A binder for this site has to cover a stretch of β-sheet rich in nonpolar side chains while accommodating the charged groups and backbone polar atoms among them. The site belongs to holo-[acyl-carrier-protein] synthase from Brockia lithotrophica, and the binder is a helical miniprotein of 85 residues. Nothing here is measured: all structures and effects on binding are computed predictions.

Target sequence: MHIPLAVVGIGVDIVDNRRISEILARKPKLVARLLAPCEREQFPDEPRRQGEFLAGRFALKEATAKALGTGIGGRLRFHDVRVFRTPSGAPLVELSPEARRRFPVLLYATLSHERNYSVAFVLALRIDGSGTSDEA

Starting binder: SRREKLKKIIEKFLKPEKLEEIPDELKELIAGLPGENIVDESEYEKIDELEKSDNETMRKMARAARELLNAMKEQNEKLRKRRAQ

Folding the sequences together gives this model.
């Protein structure tokens, strides 16, 4: 039985959607830099939606890294943070198997958009070691 | 119970339209964090813009973000004082 015992951290990130759209227009490889292969099929075909989509993913990944106390970098890379959606449409944030070993946490996330900005909040809870589940 | 209290905090956290005022339970949780939180000071400028948004939900989320960041900075200050002694 997994019972979260304590909050490890909280992350907040706010991303300018138009800035992301501008970068994407110049550097289309941004998609592959931000999204792990398992996330890429979610990328929208409609150009109008692409900037907001990437901004939301960037915000969630940055907020996750902030909640874990490391930021995006050597200990936690963009591809280590994978974002999906539940059937209700809420963001579901998962860590890669390697990152999960380093950060044994449960992640709760929320994401909202308006025309110019995406706002992400992430809450990280430490997992009690007595009920470990294994992804490998 | 602590488990039930944490469960309620998570439920409120997952509904951003209900975060217009950070619940006391969440502020207490932040005040108990053992490690420093990463607070990006540049977020405050974006928060200022979002508080002026025509979108009510975004205004509420911006206020919640400000309260969270402020609480995190306060906890960081407390931790730094204890560790720097």
């Amino acid at each position: 039985m997994h019972i979260p015992l304590a909050v490890v951290g909280i992350g907040v990130d706010i991303v300018d959607n138009r800035r992301i759209s501008e970068i994407l227009a110049r550097k289309p490889k941004l998609v592959a830099r931000l999204l792990a292969p398992c996330e890429r099929e979610q990328f929208p075909d409609e150009p109008r939606r692409q900037g907001e989509f990437l901004a939301g993913r960037f915000a969630l990944k940055e907020a996750t890294a902030k909640a874990l106390g490391t930021g995006i970098g050597g200990r936690l890379r963009f591809h280590d943070v994978r974002v999906f959606r539940t059937p209700s449409g809420a963001p579901l944030v998962e860590l890669s198997p390697e990152a999960r070993r380093r950060f044994p946490v449960l992640l709760y996330a929320t994401l909202s958009h308006e025309r110019n900005y995406s706002v992400a909040f992430v809450l990280a809870l430490r997992i009690d070691g007595s009920g470990t589940s294994d992804e490998a | 119970s602590r488990r039930e209290k944490l469960k309620k905090i998570i439920e409120k956290f997952l509904k951003p339209e209900k975060l217009e005022e950070i619940p006391d339970e969440l502020k207490e949780l932040i005040a108990g964090l053992p490690g420093e939180n990463i607070v990006d000071e540049s977020e405050y400028e974006k928060i200022d813009e979002l508080e002026k948004s025509d979108n009510e939900t975004m205004r509420k989320m911006a206020r919640a973000a400000r309260e969270l960041l402020n609480a995190m900075k306060e906890q960081n200050e407390k931790l730094r004082k204890r560790r720097a002694q």

Each mutant is made from the best design so far, called the template, and compared with it.

The first mutant has glutamine in place of Glu43, in binder helix 3. The glutamate forms a salt bridge with target Lys66, touches target Ile14 and hydrogen-bonds to its backbone, and lies against the like-charged target Asp13. The edit is predicted to be neutral for binding, and the template stays. Glutamine keeps the packing and the hydrogen bond. Removing the charge gives up both an attraction and a repulsion, which may roughly cancel.

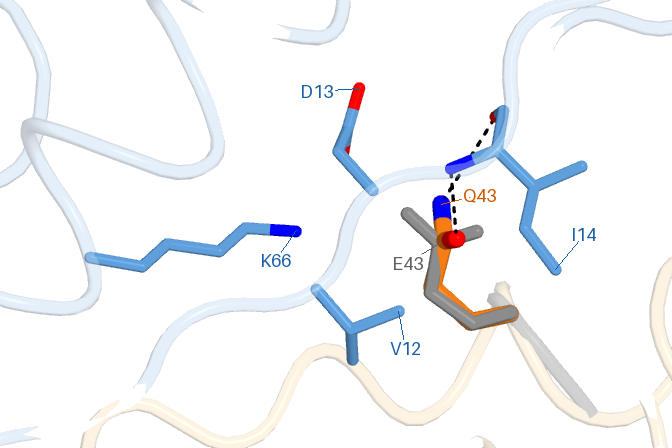
Glutamine in place of Glu43, with the old side chain gray, the new one orange, and target Val12, Asp13, Ile14 and Lys66 blue. Each close-up shows one of several predicted models, with close polar atoms joined by dashes; a bond that most other predictions lack is treated as absent in the text.

Next comes leucine in place of Asp40, a loop residue that also pairs with target Lys66. With this edit, the complex is expected to be less stable, so aspartate stays. Leucine only grazes the lysine, and binder Glu43 loses its packing against target Asp13 and Ile14. The likely cost is a salt bridge surrendered with little nonpolar contact in return.

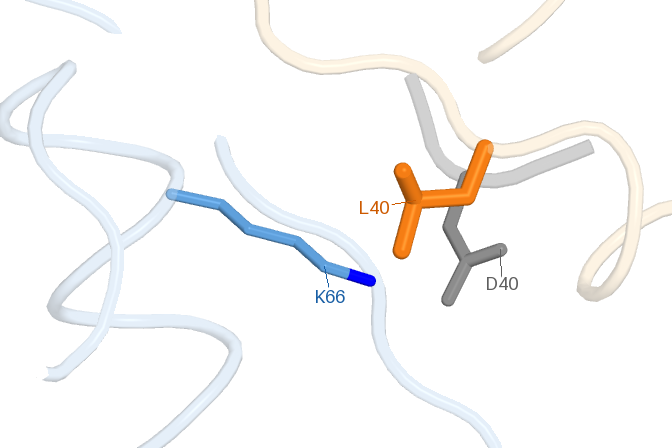
Leucine in place of Asp40, with target Lys66.

Consider phenylalanine in place of Ile47, which rests on target Ile14 from helix 3. Versus the template, this mutant is predicted to be much the weaker binder, and it is dropped. The ring reaches target Val12 as well as Ile14, but binder Glu43 loses its hydrogen bond to the target backbone. The added bulk probably disturbs how the helix sits, so touching more residues need not mean fitting better.

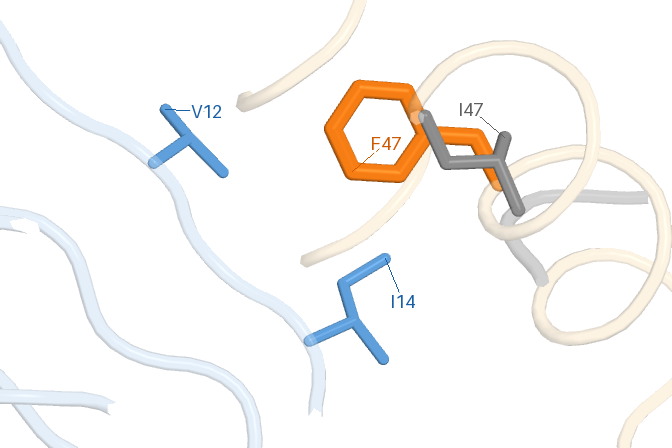
Phenylalanine in place of Ile47, with target Val12 and Ile14.

Arginine in place of Glu43 reverses the charge that lies by target Asp13, Ile14 and Lys66. The edit is computed to be strongly unfavorable for binding and is not kept. The mutant cannot be placed reliably on the target, so there are no new contacts to read. One plausible cause is that a long cation crowds the site and repels target Lys66.

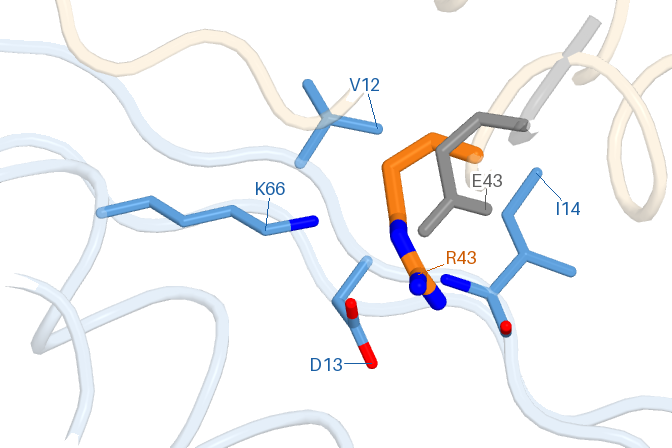
Arginine in place of Glu43, overlaid on the template's pose, with target Val12, Asp13, Ile14 and Lys66.

Serine in place of Arg3 shortens a helix 1 side chain that leans on target Ile3. If the binder acquires it, the modelled complex is about as stable as before, and the template is unchanged. Serine just brushes target His2, suggesting that the arginine's contact contributes little.

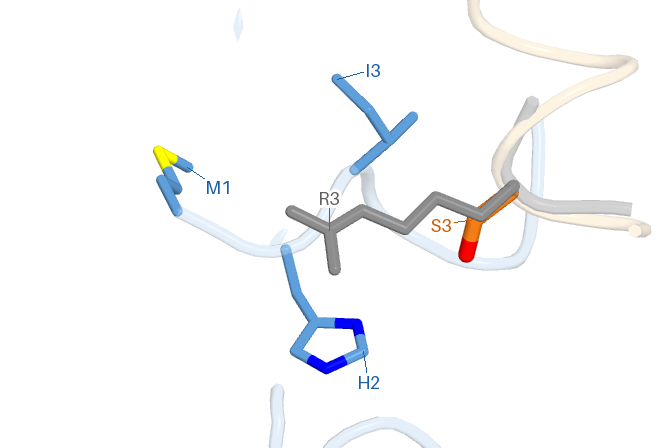
Serine in place of Arg3, with target Met1, His2 and Ile3.

In helix 4, valine in place of Ala64 enlarges a side chain that meets target Phe121. Against the template, this mutant is predicted to be the stronger binder, and it becomes the new template. Valine touches the same ring and gains no other partner. Its extra methyl groups probably fill the space there more snugly and bury more nonpolar surface.

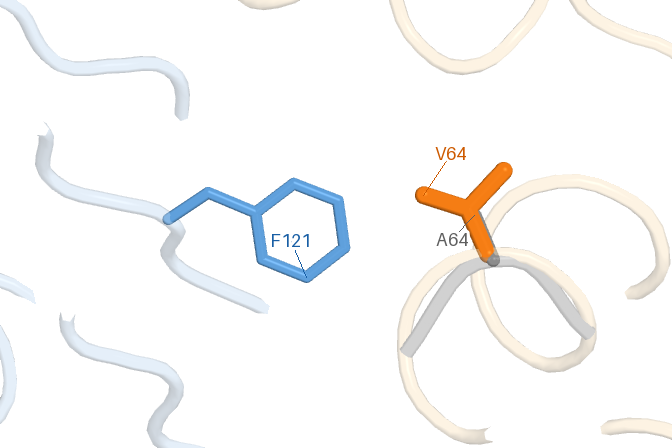
Valine in place of Ala64, with target Phe121.

On the same helix, asparagine in place of Met58 alters a residue that spans target Ser112, His113, Glu114 and Val119. The edit is predicted to be highly unfavorable for binding, so methionine stays. Asparagine retains only target Glu114, and binder Leu14 loses contact with target Ala109. A short polar amide apparently cannot cover the surface that a long, flexible, nonpolar chain does.

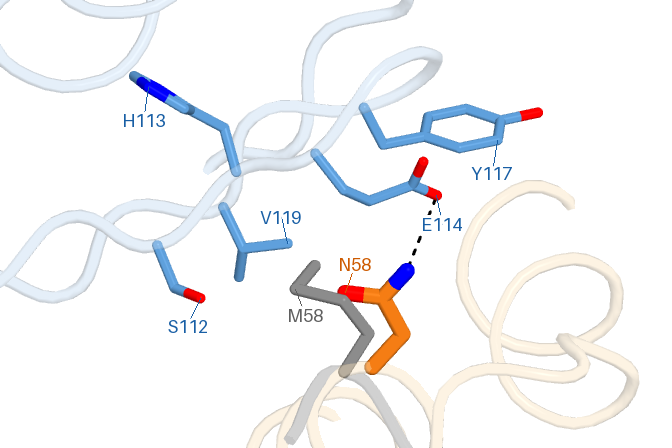
Asparagine in place of Met58, with target Ser112, His113, Glu114, Tyr117 and Val119.

Aspartate in place of Glu43 shortens the acid that reaches target Lys66 and the Ile14 backbone. With this edit, the complex is expected to be about as stable as before, and glutamate remains. Aspartate keeps the salt bridge and still lies near target Asp13, but gives up the packing and the backbone hydrogen bond. That bond thus seems dispensable, and its loss alone is unlikely to explain the Phe47 mutant.

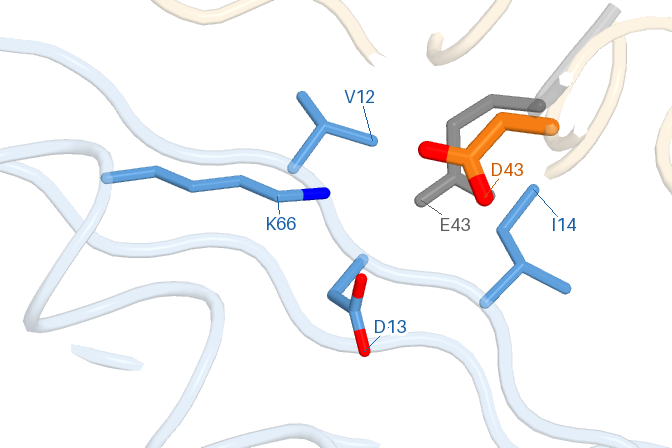
Aspartate in place of Glu43, with target Val12, Asp13, Ile14 and Lys66.

Now take lysine in place of Leu33, a loop residue lying on target Val7 and Val8. Relative to the template, this mutant is computed to be the weaker binder and is set aside. Lysine shifts to target Val8 and Gly9. It probably suffers both from leaving target Val7 and from bringing a charge to a nonpolar strand.

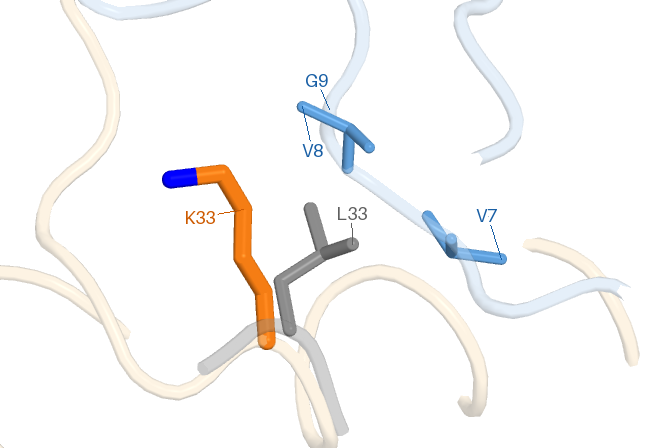
Lysine in place of Leu33, with target Val7, Val8 and Gly9.

Arginine in place of Leu50 changes a helix 3 residue nestled against target Ile14, Glu114 and Tyr117. The edit is predicted to be very unfavorable for binding, and leucine stays. Arginine forms a salt bridge with target Glu114 and still touches Tyr117, but leaves Ile14. Binder Asn37 gains a hydrogen bond to the target backbone, while binder Ile38 and Lys46 lose packing on target Thr70 and Tyr117, respectively. The new polar bonds presumably fail to repay the lost packing and the cost of stripping water from a charge.

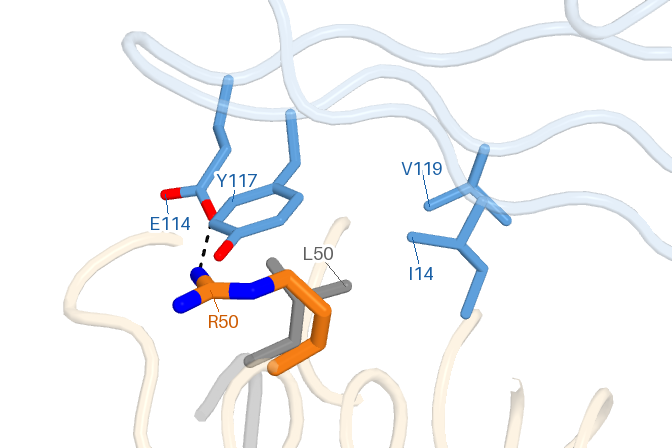
Arginine in place of Leu50, with target Ile14, Glu114, Tyr117 and Val119.

Valine in place of Pro23 changes a helix 2 residue with no lasting contact to the target. Once the binder acquires it, the modelled complex is more stable, and this mutant, which also carries Val64, becomes the template. Valine makes no persistent contact either, but other residues shift. Binder Phe13 gains target Tyr108 and Ala109, and binder Leu19 gains target Phe121. Meanwhile binder Leu14 leaves target Ala109, and binder Pro16 leaves target Thr110 and Phe121. Proline restricts the backbone and lacks an amide hydrogen, so replacing it may let helices 1 and 2 settle differently on the sheet.

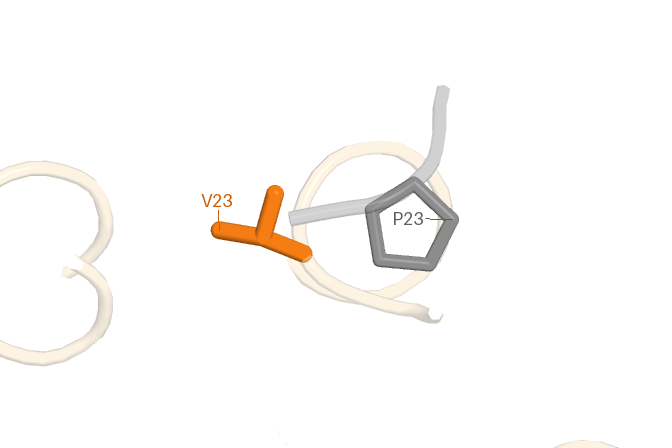
Valine in place of Pro23, with no target residue near enough to draw.

Isoleucine in place of Glu43 removes the carboxylate that bonds to target Lys66 and the Ile14 backbone. Versus the template, the mutant is predicted to bind about equally well, and it is not adopted. Isoleucine rests on target Ile14, and binder Asp40 picks up a salt bridge with target Lys66. That handover, along with relief from the repulsion with target Asp13, may offset the losses.

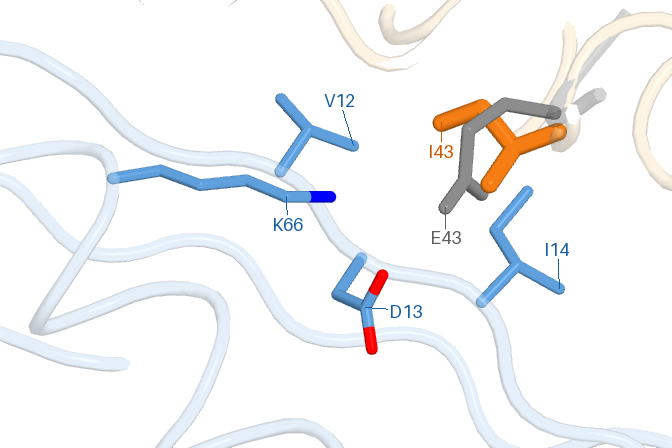
Isoleucine in place of Glu43, with target Val12, Asp13, Ile14 and Lys66.

Alanine in place of Met61 trims a helix 4 side chain covering target Ser112, Val119 and Phe121. The edit is computed to be neutral for binding, leaving the template as it is. Alanine hardly reaches those residues. Binder Met58 trades target Val119 for Tyr117, and binder Leu50 loses target Ile14. The contacts do not explain why so much lost packing is tolerated.

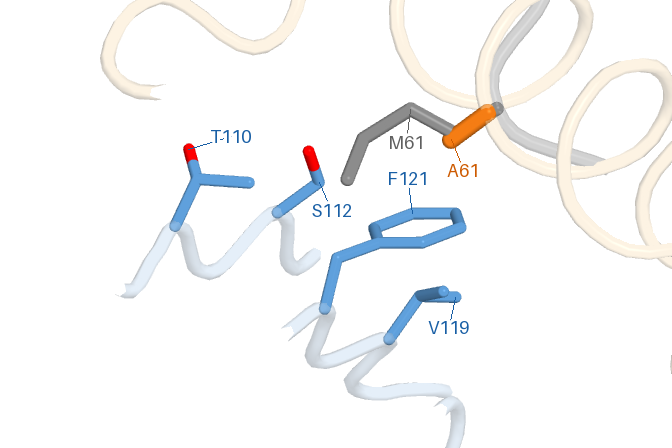
Alanine in place of Met61, with target Thr110, Ser112, Val119 and Phe121.

Isoleucine in place of Met61 puts a branched side chain over the same target residues. With this edit, the complex is expected to be about as stable as before, and methionine remains. Isoleucine keeps target Val119 and Phe121 but not Ser112, and binder Met58 again loses target Val119. Taken with alanine, this suggests that position 61 is undemanding about size.

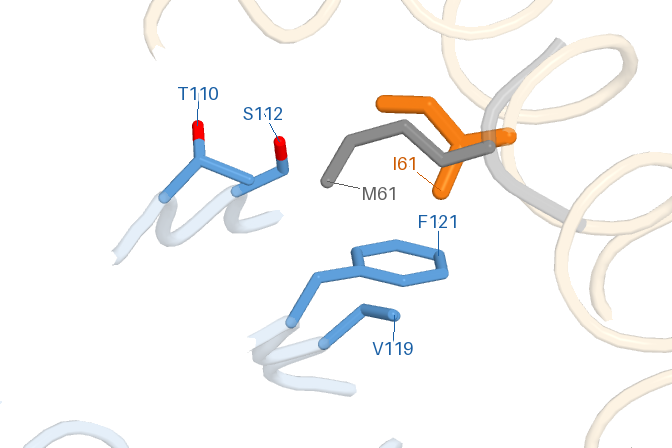
Isoleucine in place of Met61, with target Thr110, Ser112, Val119 and Phe121.

In helix 1, leucine in place of Phe13 removes a ring that contacts target Tyr108, Ala109, Phe121, Val122 and Leu123. The mutant is predicted to bind about as well as the template, which stays. Leucine loses target Phe121 and Val122, while its backbone gains a hydrogen bond to target Thr110. Binder Glu49 also loses its hydrogen bond to target Tyr117. The remaining nonpolar cover, perhaps helped by the new bond, seems sufficient.

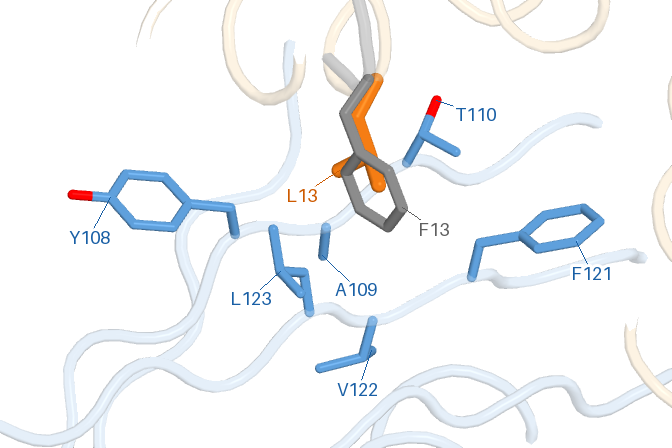
Leucine in place of Phe13, with target Tyr108, Ala109, Thr110, Phe121, Val122 and Leu123.

Tyrosine in place of Arg3 replaces a residue that, in this template, only skims target His2. The edit is modelled as neutral for binding and is not carried forward. Tyrosine makes glancing contact with target Ile3 and Leu5. As with serine, the position appears too peripheral to matter much.

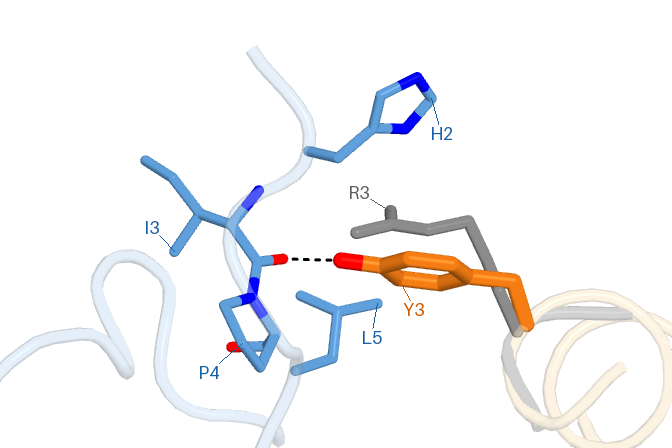
Tyrosine in place of Arg3, with target His2, Ile3, Pro4 and Leu5.

Valine in place of Leu6 shortens a helix 1 side chain that sits on target Leu125. If the binder takes this edit, the predicted stability of the complex is about the same, so the template holds. Valine loses that contact and scarcely meets target Leu5, implying that this end of the helix bears little load.

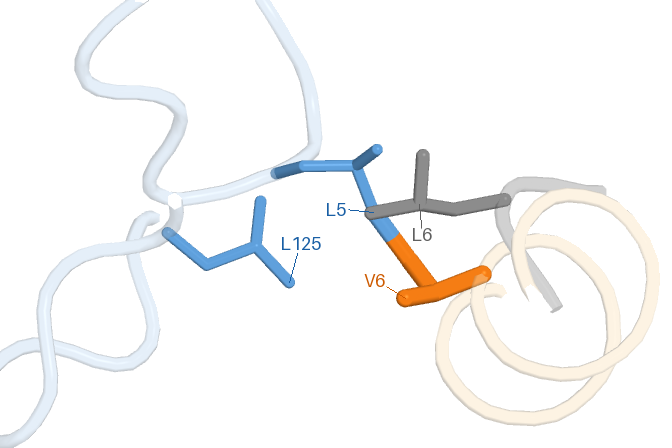
Valine in place of Leu6, with target Leu5 and Leu125.

Leucine in place of the binder's Ile10 reshapes a helix 1 residue touching target Tyr108. Compared with the template, this mutant is computed to be an equally good binder, and isoleucine stays. Leucine keeps target Tyr108 and adds Leu125. Binder Leu33 gains target Val8, while binder Leu26 loses target Ile10, and these small exchanges probably balance.

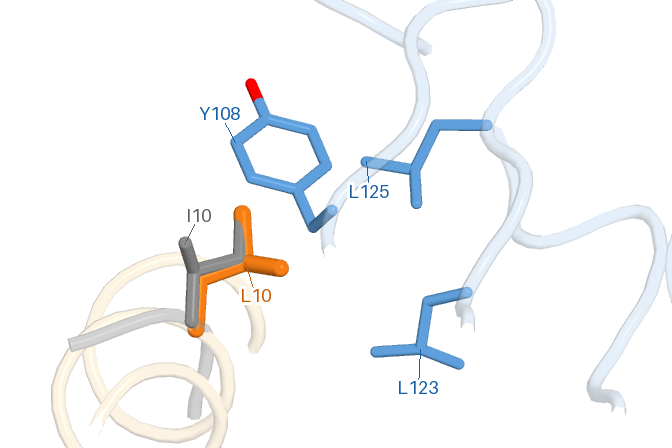
Leucine in place of binder Ile10, with target Tyr108, Leu123 and Leu125.

The best design overall has valine in place of Pro23 and valine in place of Ala64, and it is predicted to bind far better than the starting binder.

Final binder: SRREKLKKIIEKFLKPEKLEEIVDELKELIAGLPGENIVDESEYEKIDELEKSDNETMRKMARVARELLNAMKEQNEKLRKRRAQ

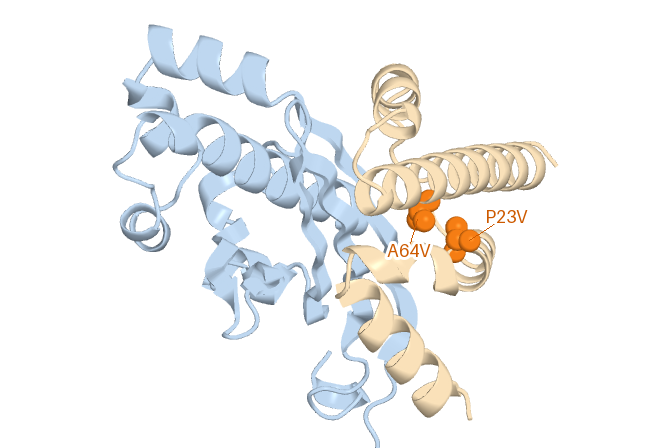
The whole final complex, with the target pale blue, the binder pale orange, and the Val23 and Val64 side chains as orange spheres.

For this target, the predictions favor well-fitted nonpolar side chains across the sheet. The interface appears to rest on binder Ile47 and Leu50 over target Ile14, the long binder Met58 across target Ser112 to Glu114 and Val119, and binder Leu33 by target Val7. Valine is favored over alanine at binder position 64, against target Phe121, and over proline at position 23, where it seems to act indirectly. Near target Lys66, aspartate is favored over leucine at binder position 40, although its salt bridge comes and goes between models. Binder positions 3, 6, 10, 13 and 61 tolerate the edits tried, and position 43 accepts acidic, amide or aliphatic side chains. The predictions argue against a positive charge at binder positions 33, 43 and 50, an aromatic ring at 47, and a short polar side chain at 58.